# Editing a minibinder against ribosomal RNA large subunit methyltransferase H

The target is ribosomal RNA large subunit methyltransferase H from Gemmatimonadota.

Target sequence: MTRILVASVGRNRASPLRRATEEYEDRLRRYIRFDTVVVGPARLPDARAAEAQEREGAALERRLPDDLELIALTREGERWTTRALADYLDDMRTYGRPGAAFAIGGAHGLAPRLLVRARARLALSAMTLPHEVARLVLTEQLYRAATILRGEPYHKGP

Starting binder: SEAEEELEKAVEQLVEYSKSAYDTPEAMKKQFPIFKKALKAVGEEKGLSEEYTQKKIDEAMNQ

Predicted complex (target, then binder):
Amino acid sequence: MTRILVASVGRNRASPLRRATEEYEDRLRRYIRFDTVVVGPARLPDARAAEAQEREGAALERRLPDDLELIALTREGERWTTRALADYLDDMRTYGRPGAAFAIGGAHGLAPRLLVRARARLALSAMTLPHEVARLVLTEQLYRAATILRGEPYHKGP
Amino acid sequence: SEAEEELEKAVEQLVEYSKSAYDTPEAMKKQFPIFKKALKAVGEEKGLSEEYTQKKIDEAMNQ
Repeated sequence: MTRILVASVGRNRASPLRRATEEYEDRLRRYIRFDTVVVGPARLPDARAAEAQEREGAALERRLPDDLELIALTREGERWTTRALADYLDDMRTYGRPGAAFAIGGAHGLAPRLLVRARARLALSAMTLPHEVARLVLTEQLYRAATILRGEPYHKGP
Repeated sequence: SEAEEELEKAVEQLVEYSKSAYDTPEAMKKQFPIFKKALKAVGEEKGLSEEYTQKKIDEAMNQ
């Protein structure tokens, strides 16, 4: 069964953005198997950004199933339209592929080895997004894509 | 203040995303309620009124 994993670096605590994200996650679960994992940030000074990035990357990598296609979120990535995302999910379901893992790095971004490993690099916005905003935006995009695949209105009329 | 700047940044980020993700202002207004509720709660957590947060959302939306 095709499934989506969102793996992110961040604090796993209640917040207004996390609650909004959970609402979209609940909606998304009606369409596709969806899981999320959060690994803690490496709390290191900015001067040690590469070390923080590597520690966070290692933690993420341990949570990434080998059978899921890795999509790395980075501001240098390709902007996907919602339609392109929907087509990607449709292809996975149509051809029985296991699924995808979307990875969101911490304050310093994803470790370079995850970027190299990724099947694709995705940018959600031209702006750099903090991880909680990136999670919310990604989850909303996934929900929107899922509604497109089912022919269901998300924003059709009243 | 720092609280105001942080809220304004979050507002700009979500509004900018929403403008690029939706085809019309009407579609954006229908889809934005969850983001708006979250932004108002962020403002409240920082000691800012809902009215202040709504004002910043309206300003960002109208640019």

All structures and outcomes here are computed, not measured.

## Trial 1

What does Ala10→Leu/Ala21→Gln do to the starting binder?

Prediction: It ranks far better and becomes the current lead, the base for further edits until outranked. Binder Leu10 reaches target Leu17, where alanine had no steady contact. Binder Gln21 hydrogen-bonds to target Thr82 and Gln141 and rests against Arg144, although binder Tyr22 loses its bond to target Glu140. Both longer side chains match their neighbours' polarity, so either may contribute.

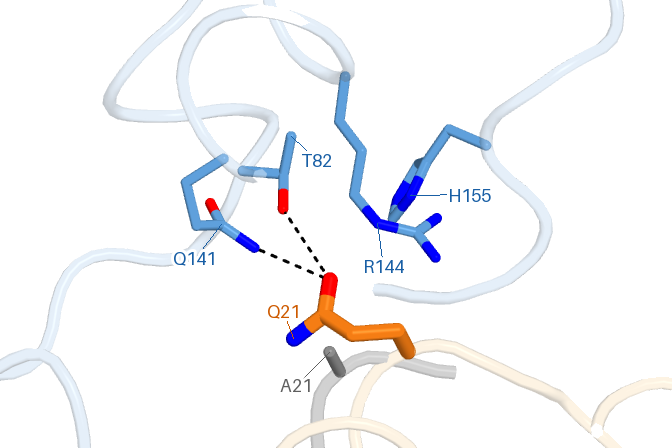
Ala21→Gln beside target Thr82, Gln141 and Arg144, with the old side chain gray, the new one orange and target residues blue. Here and below, any dashes link polar atoms that lie close in one sampled model; the text counts only contacts that most of the models share.

## Trial 2

How does Glu12→Arg/Ala41→Thr compare with the current lead?

Prediction: It ranks about the same and is not kept. Binder position 12 still grazes target Met127 despite its reversed charge, and position 41 still meets target Pro16, now joined by binder Ala38.

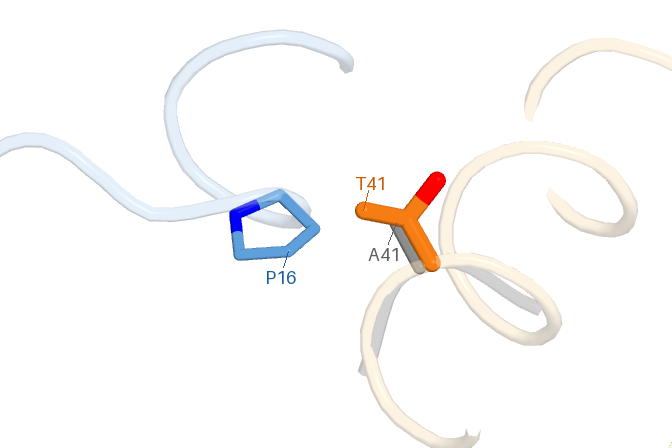
Ala41→Thr beside target Pro16.

## Trial 3

What follows from Ile34→Val/Ala41→Val?

Prediction: The pair scores far below the current lead. Shortening binder Ile34 may loosen its packing against target Ala20, Glu23 and Tyr24, but the variant cannot be placed reliably, leaving the cause uncertain.

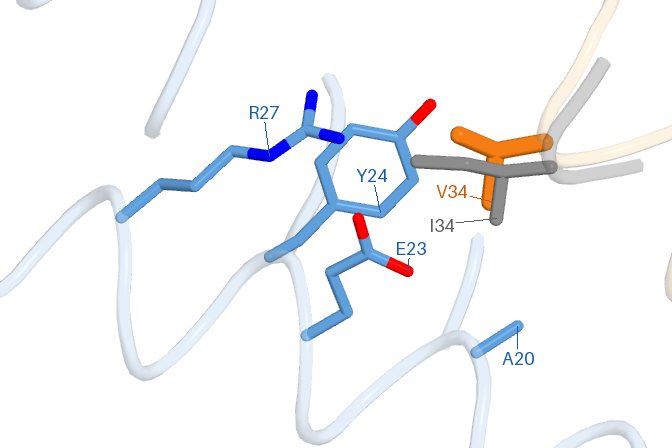
Ile34→Val with target Ala20, Glu23 and Tyr24.

## Trial 4

How does Tyr17→Arg/Gln21→Thr fare?

Prediction: It is predicted to weaken binding greatly. Binder Arg17 keeps tyrosine's hydrogen bond to target Gln141 but not to Glu140, while the shorter binder Thr21 loses the bonds to target Thr82 and Gln141. This polar patch seems to need precise reach as well as polarity.

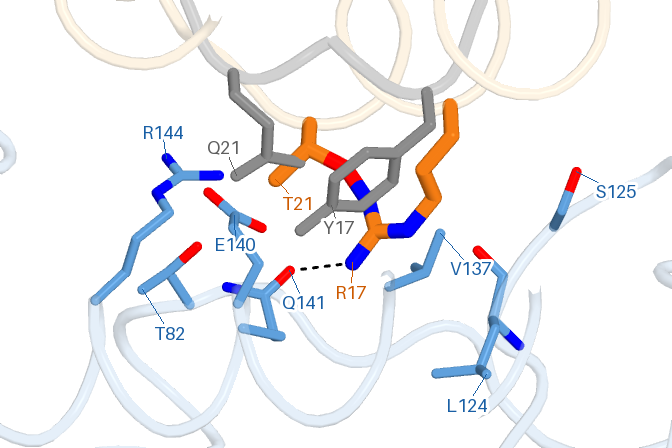
Tyr17→Arg/Gln21→Thr near target Thr82, Glu140 and Gln141.

## Trial 5

Where does Met28→Phe/Ile34→Leu rank?

Prediction: It ranks worse. Binder position 28 has no lasting target contact either way. Binder Leu34 holds target Tyr24 but gives up Ala20 and Glu23, suggesting that branching matters even at equal size.

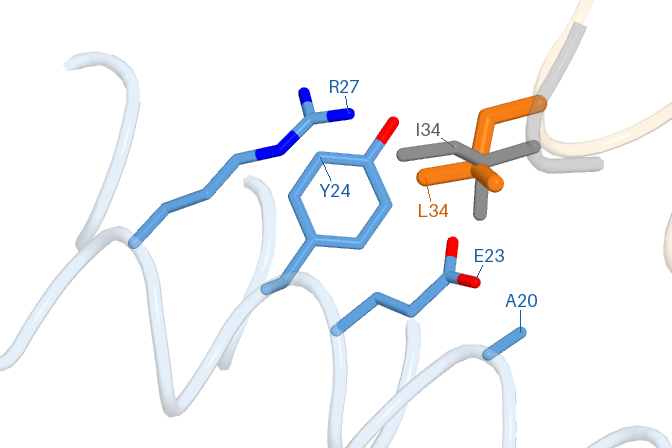
Ile34→Leu with target Ala20, Glu23 and Tyr24.

## Trial 6

What is the effect of Glu16→Met/Gln31→Phe?

Prediction: The pair is predicted to be damaging. Binder position 16 stays against target Met127, and binder Phe31 settles on target Tyr154, which glutamine only brushed. These contacts do not explain the decline.

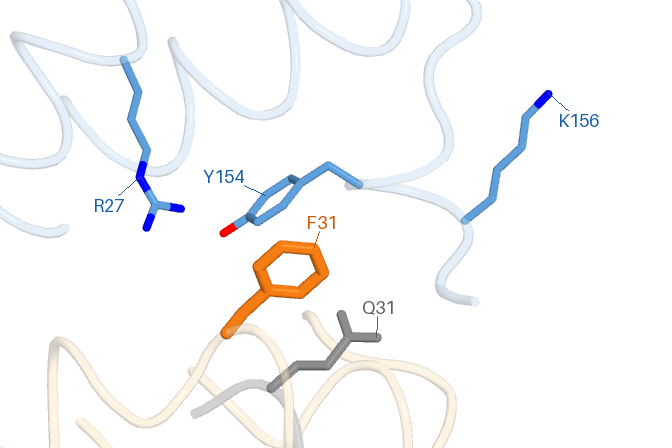
Gln31→Phe near target Arg27, Tyr154 and Lys156.

## Trial 7

What happens with Leu10→Phe/Tyr17→Lys?

Prediction: The design ranks far worse. No dependable binding arrangement emerges, so explanations are tentative: phenylalanine may crowd target Leu17, and flexible lysine may poorly replace the ring lying against target Val137.

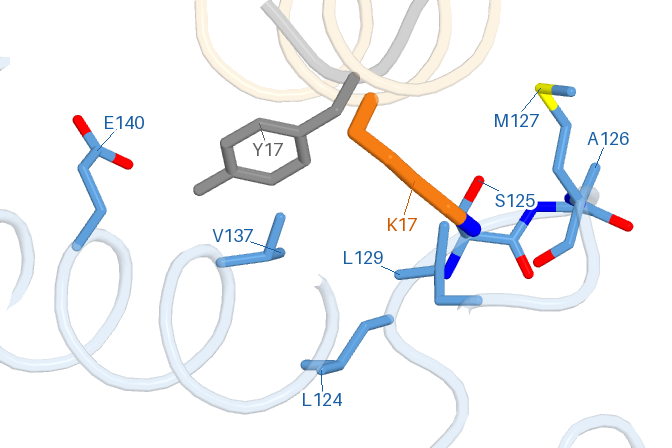
Tyr17→Lys laid onto the earlier design's pose, near target Val137 and Glu140.

## Trial 8

How does the complex respond to Tyr22→Met/Glu45→Met?

Prediction: These edits are predicted to destabilize it. Lacking tyrosine's hydroxyl, Met22 in the binder's loop loses the hydrogen bond to target Arg144. That is the likelier cost, since binder position 45 still meets target Pro16.

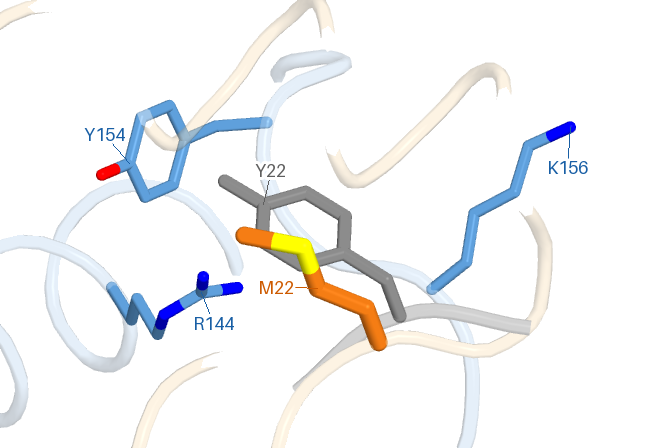
Tyr22→Met near target Arg144 and Tyr154.

## Trial 9

What does Leu14→Trp/Ala41→Ser do?

Prediction: It scores far below the current lead. Binder Ser41 retains target Pro16, but binder Trp14 loses leucine's contact with target Leu136. Hydrogen bonds from binder Tyr17 to target Glu140 and binder Gln21 to target Thr82 also vanish, so the bulky ring may unseat the first helix.

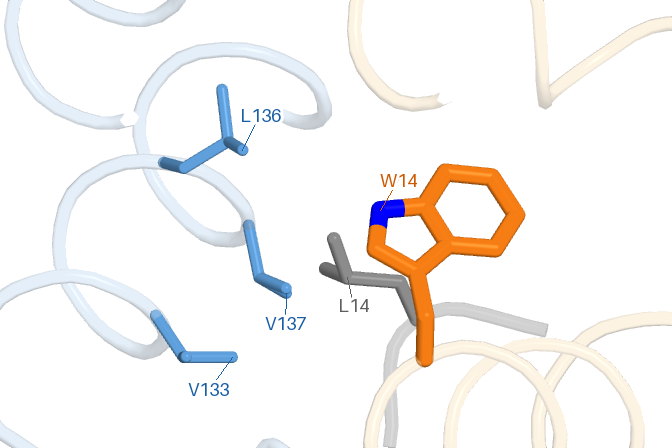
Leu14→Trp with target Val133, Leu136 and Val137.

## Trial 10

How does Glu12→Thr/Ala38→Val fare?

Prediction: It is predicted to be severely damaging. Both positions gain packing: binder Thr12 with target Met127, and binder Val38 with target Leu17 and Ala20. Yet binder Leu14 leaves target Leu136, and binder Ile34 leaves target Ala20 and Glu23. Added bulk at 38 may displace more useful contacts.

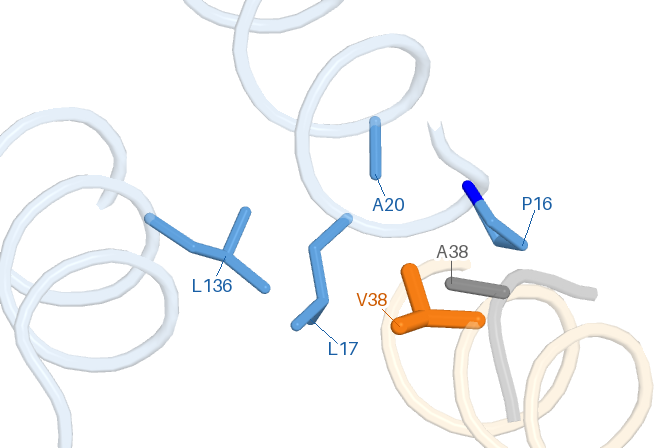
Ala38→Val near target Pro16, Leu17 and Ala20.

## Trial 11

Where does Tyr17→Met/Glu45→Val rank?

Prediction: It ranks far worse. The binder docks differently, with its Met17 at target Pro16 and Arg19, and its Val45 at target Gln141. Tyrosine's hydrogen bonds, which methionine cannot reproduce, may help orient the binder.

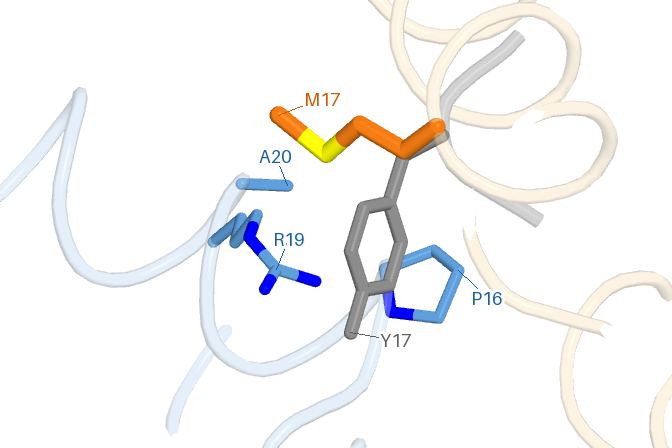
Tyr17→Met near target Pro16 and Arg19, with the old binder laid onto the new pose.

## Trial 12

What follows from Gln13→Val/Glu45→Met?

Prediction: The pair is predicted to weaken binding. Binder Val13 keeps target Met127 but loses Leu129 and the hydrogen bond to the Thr128 backbone, perhaps for lack of reach. Binder Met45 remains against target Pro16.

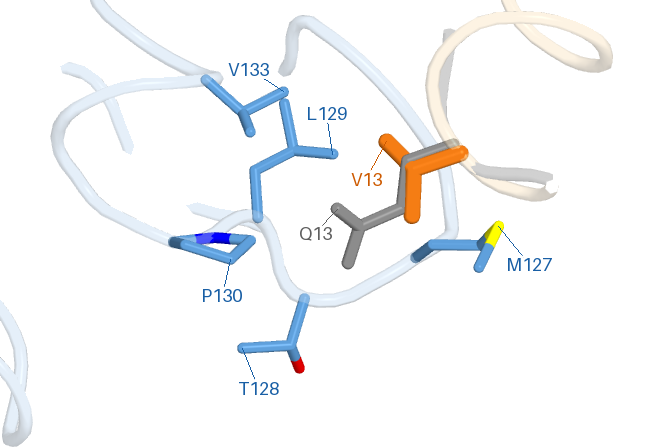
Gln13→Val beside target Met127, Thr128 and Leu129.

## Trial 13

What happens with Gln13→Ile/Leu14→Ala?

Prediction: The variant scores far below the current lead. Binder Ile13 retains target Met127 and Leu129 but cannot hydrogen-bond to Thr128. Binder Ala14 falls short of target Leu136, and binder Leu10 loses target Leu17, so thinner hydrophobic packing probably contributes.

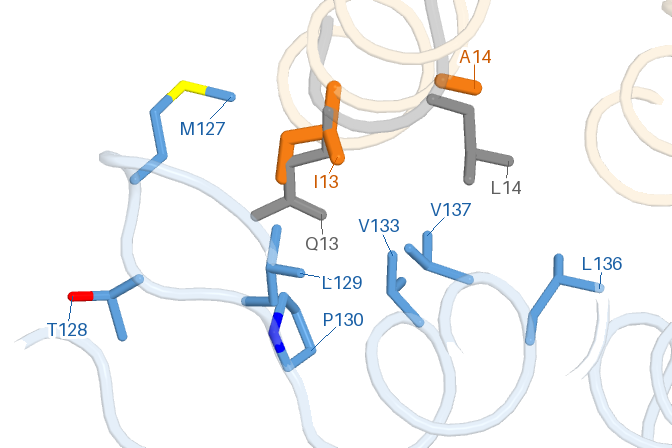
Gln13→Ile/Leu14→Ala near target Met127, Leu129 and Leu136.

## Trial 14

What is the effect of Gln31→Gly/Ala41→Glu?

Prediction: The pair is predicted to be advantageous, and both edits enter the current lead. Glu41, on the binder's second helix, keeps target Pro16 and adds a salt bridge to the positively charged target Arg19. Binder Gly31 only skims the target. The charge pair is the likely gain, though it is not tested alone.

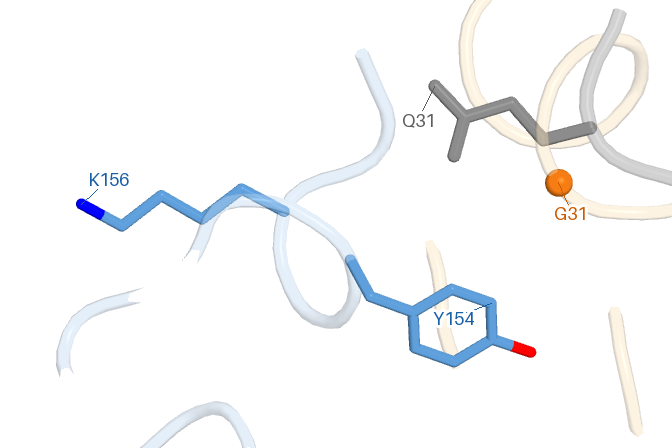
Gln31→Gly near target Tyr154 and Lys156.

## Trial 15

How does the complex respond to Leu14→Tyr/Glu41→Lys?

Prediction: These edits are predicted to destabilize it greatly. Binder Lys41 loses the salt bridge and brings a like charge toward target Arg19, while binder Tyr14 loses target Leu136. The binder shifts, possibly through both repulsion and crowding.

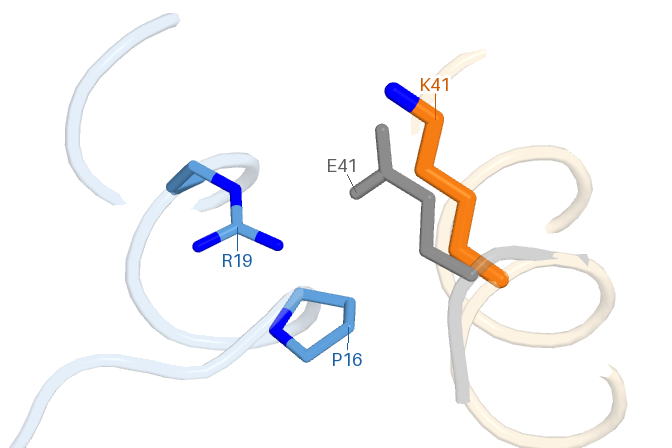
Glu41→Lys beside target Pro16 and Arg19.

## Trial 16

Where does Ile34→Leu/Glu41→Ala rank?

Prediction: It ranks far worse. Binder Leu34 trades target Ala20 for Arg27, and binder Ala41 cannot pair with target Arg19. Altered packing and the missing charge may both count.

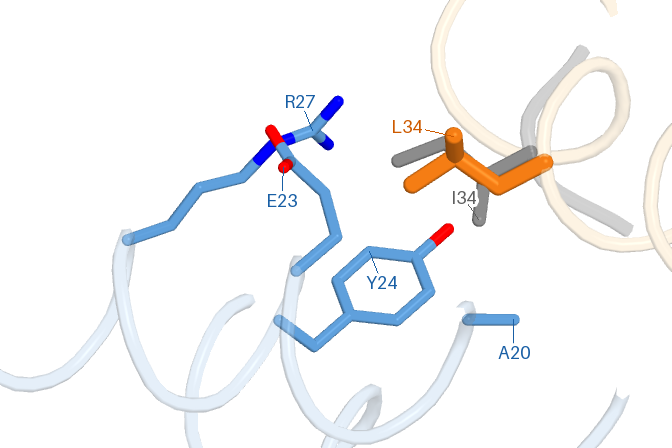
Ile34→Leu with target Ala20, Glu23, Tyr24 and Arg27.

## Trial 17

What does Glu12→Phe/Tyr17→Ser do?

Prediction: It scores below the current lead. Binder Phe12 keeps target Met127. Binder Ser17 still touches target Val137, but its hydroxyl apparently cannot reach Glu140 or Gln141, and binder Gln21 also loses its bond to the latter.

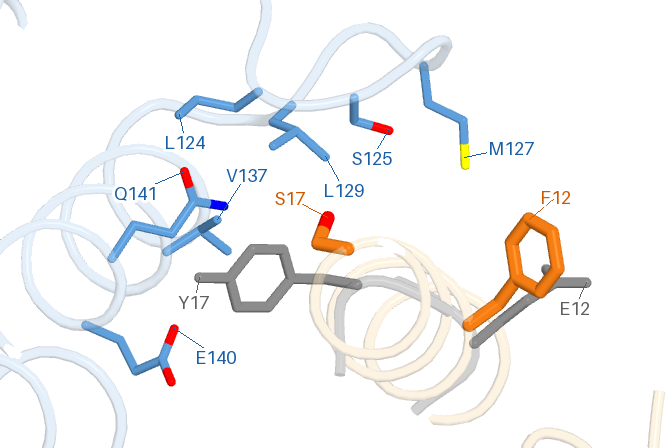
Glu12→Phe/Tyr17→Ser near target Met127, Val137, Glu140 and Gln141.

## Trial 18

How does Gly31→Leu/Phe35→Ala fare?

Prediction: It is predicted to weaken binding sharply. Removing the ring of binder Phe35 ends its packing against target Tyr24, Leu136 and Glu140, probably leaving a gap. Binder Leu31 makes only glancing contact.

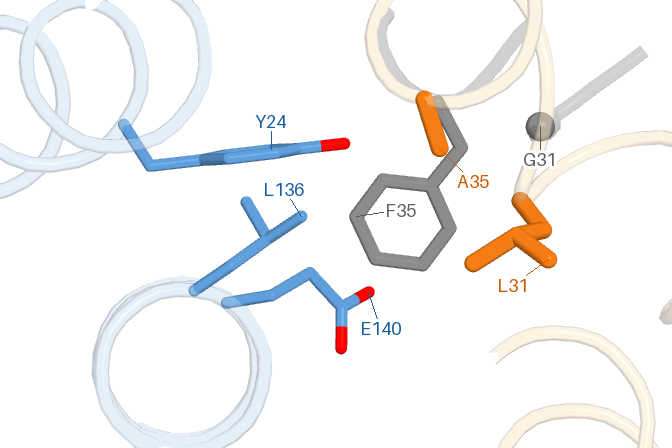
Gly31→Leu/Phe35→Ala with target Tyr24, Leu136 and Glu140.

## Trial 19

What follows from Gln13→Met/Pro25→Leu?

Prediction: The variant scores above the current lead and replaces it. Binder Met13 extends glutamine's contacts with target Met127 and Leu129 to Pro130 and Val133, so a long, flexible, nonpolar chain seems to suit this patch. Binder position 25 has no steady target contact either way, though an indirect contribution is possible.

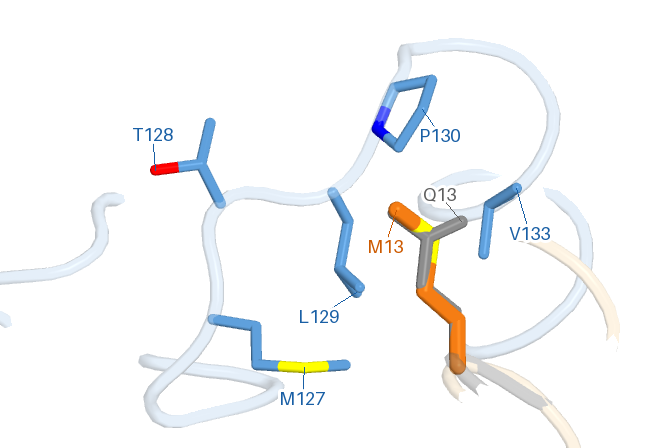
Gln13→Met beside target Met127, Leu129, Pro130 and Val133.

## What this target wants from a binder

The best design carries Ala10→Leu/Gln13→Met/Ala21→Gln/Pro25→Leu/Gln31→Gly/Ala41→Glu. It ranks far better than the start, with a confidently predicted interface.

Final binder: SEAEEELEKLVEMLVEYSKSQYDTLEAMKKGFPIFKKALKEVGEEKGLSEEYTQKKIDEAMNQ

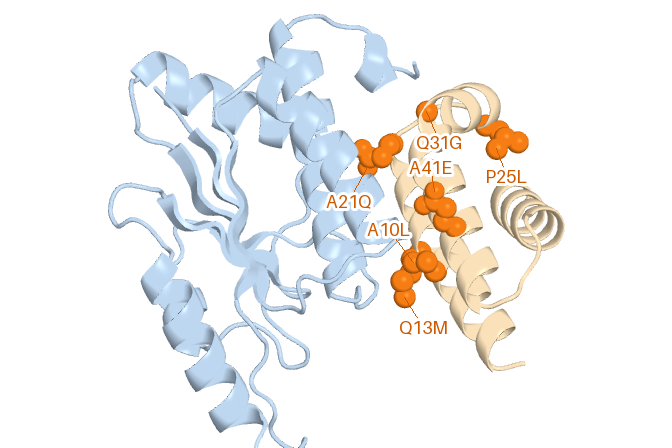
The final complex, with the target pale blue, the binder pale orange and side chains that differ from the start as orange spheres.

On the binder's first helix, the predictions favor nonpolar Leu10, Met13 and Leu14, which meet target Leu17, the patch around Leu129, and Leu136, respectively. They also favor long hydrogen-bonding side chains, binder Tyr17, Gln21 and Tyr22, facing target Thr82, Glu140, Gln141 and Arg144. On the second helix, they favor binder Ile34 and Phe35 against target Tyr24, a small residue at 38, and an acid at 41 opposite target Arg19.

Because edits come in pairs, individual effects remain inferences. With that caution, the predictions favor avoiding aromatic rings or alanine at binder position 14, valine or isoleucine at 13, valine or leucine at 34, positive charge at 41, and removal of the rings at 17, 22 and 35.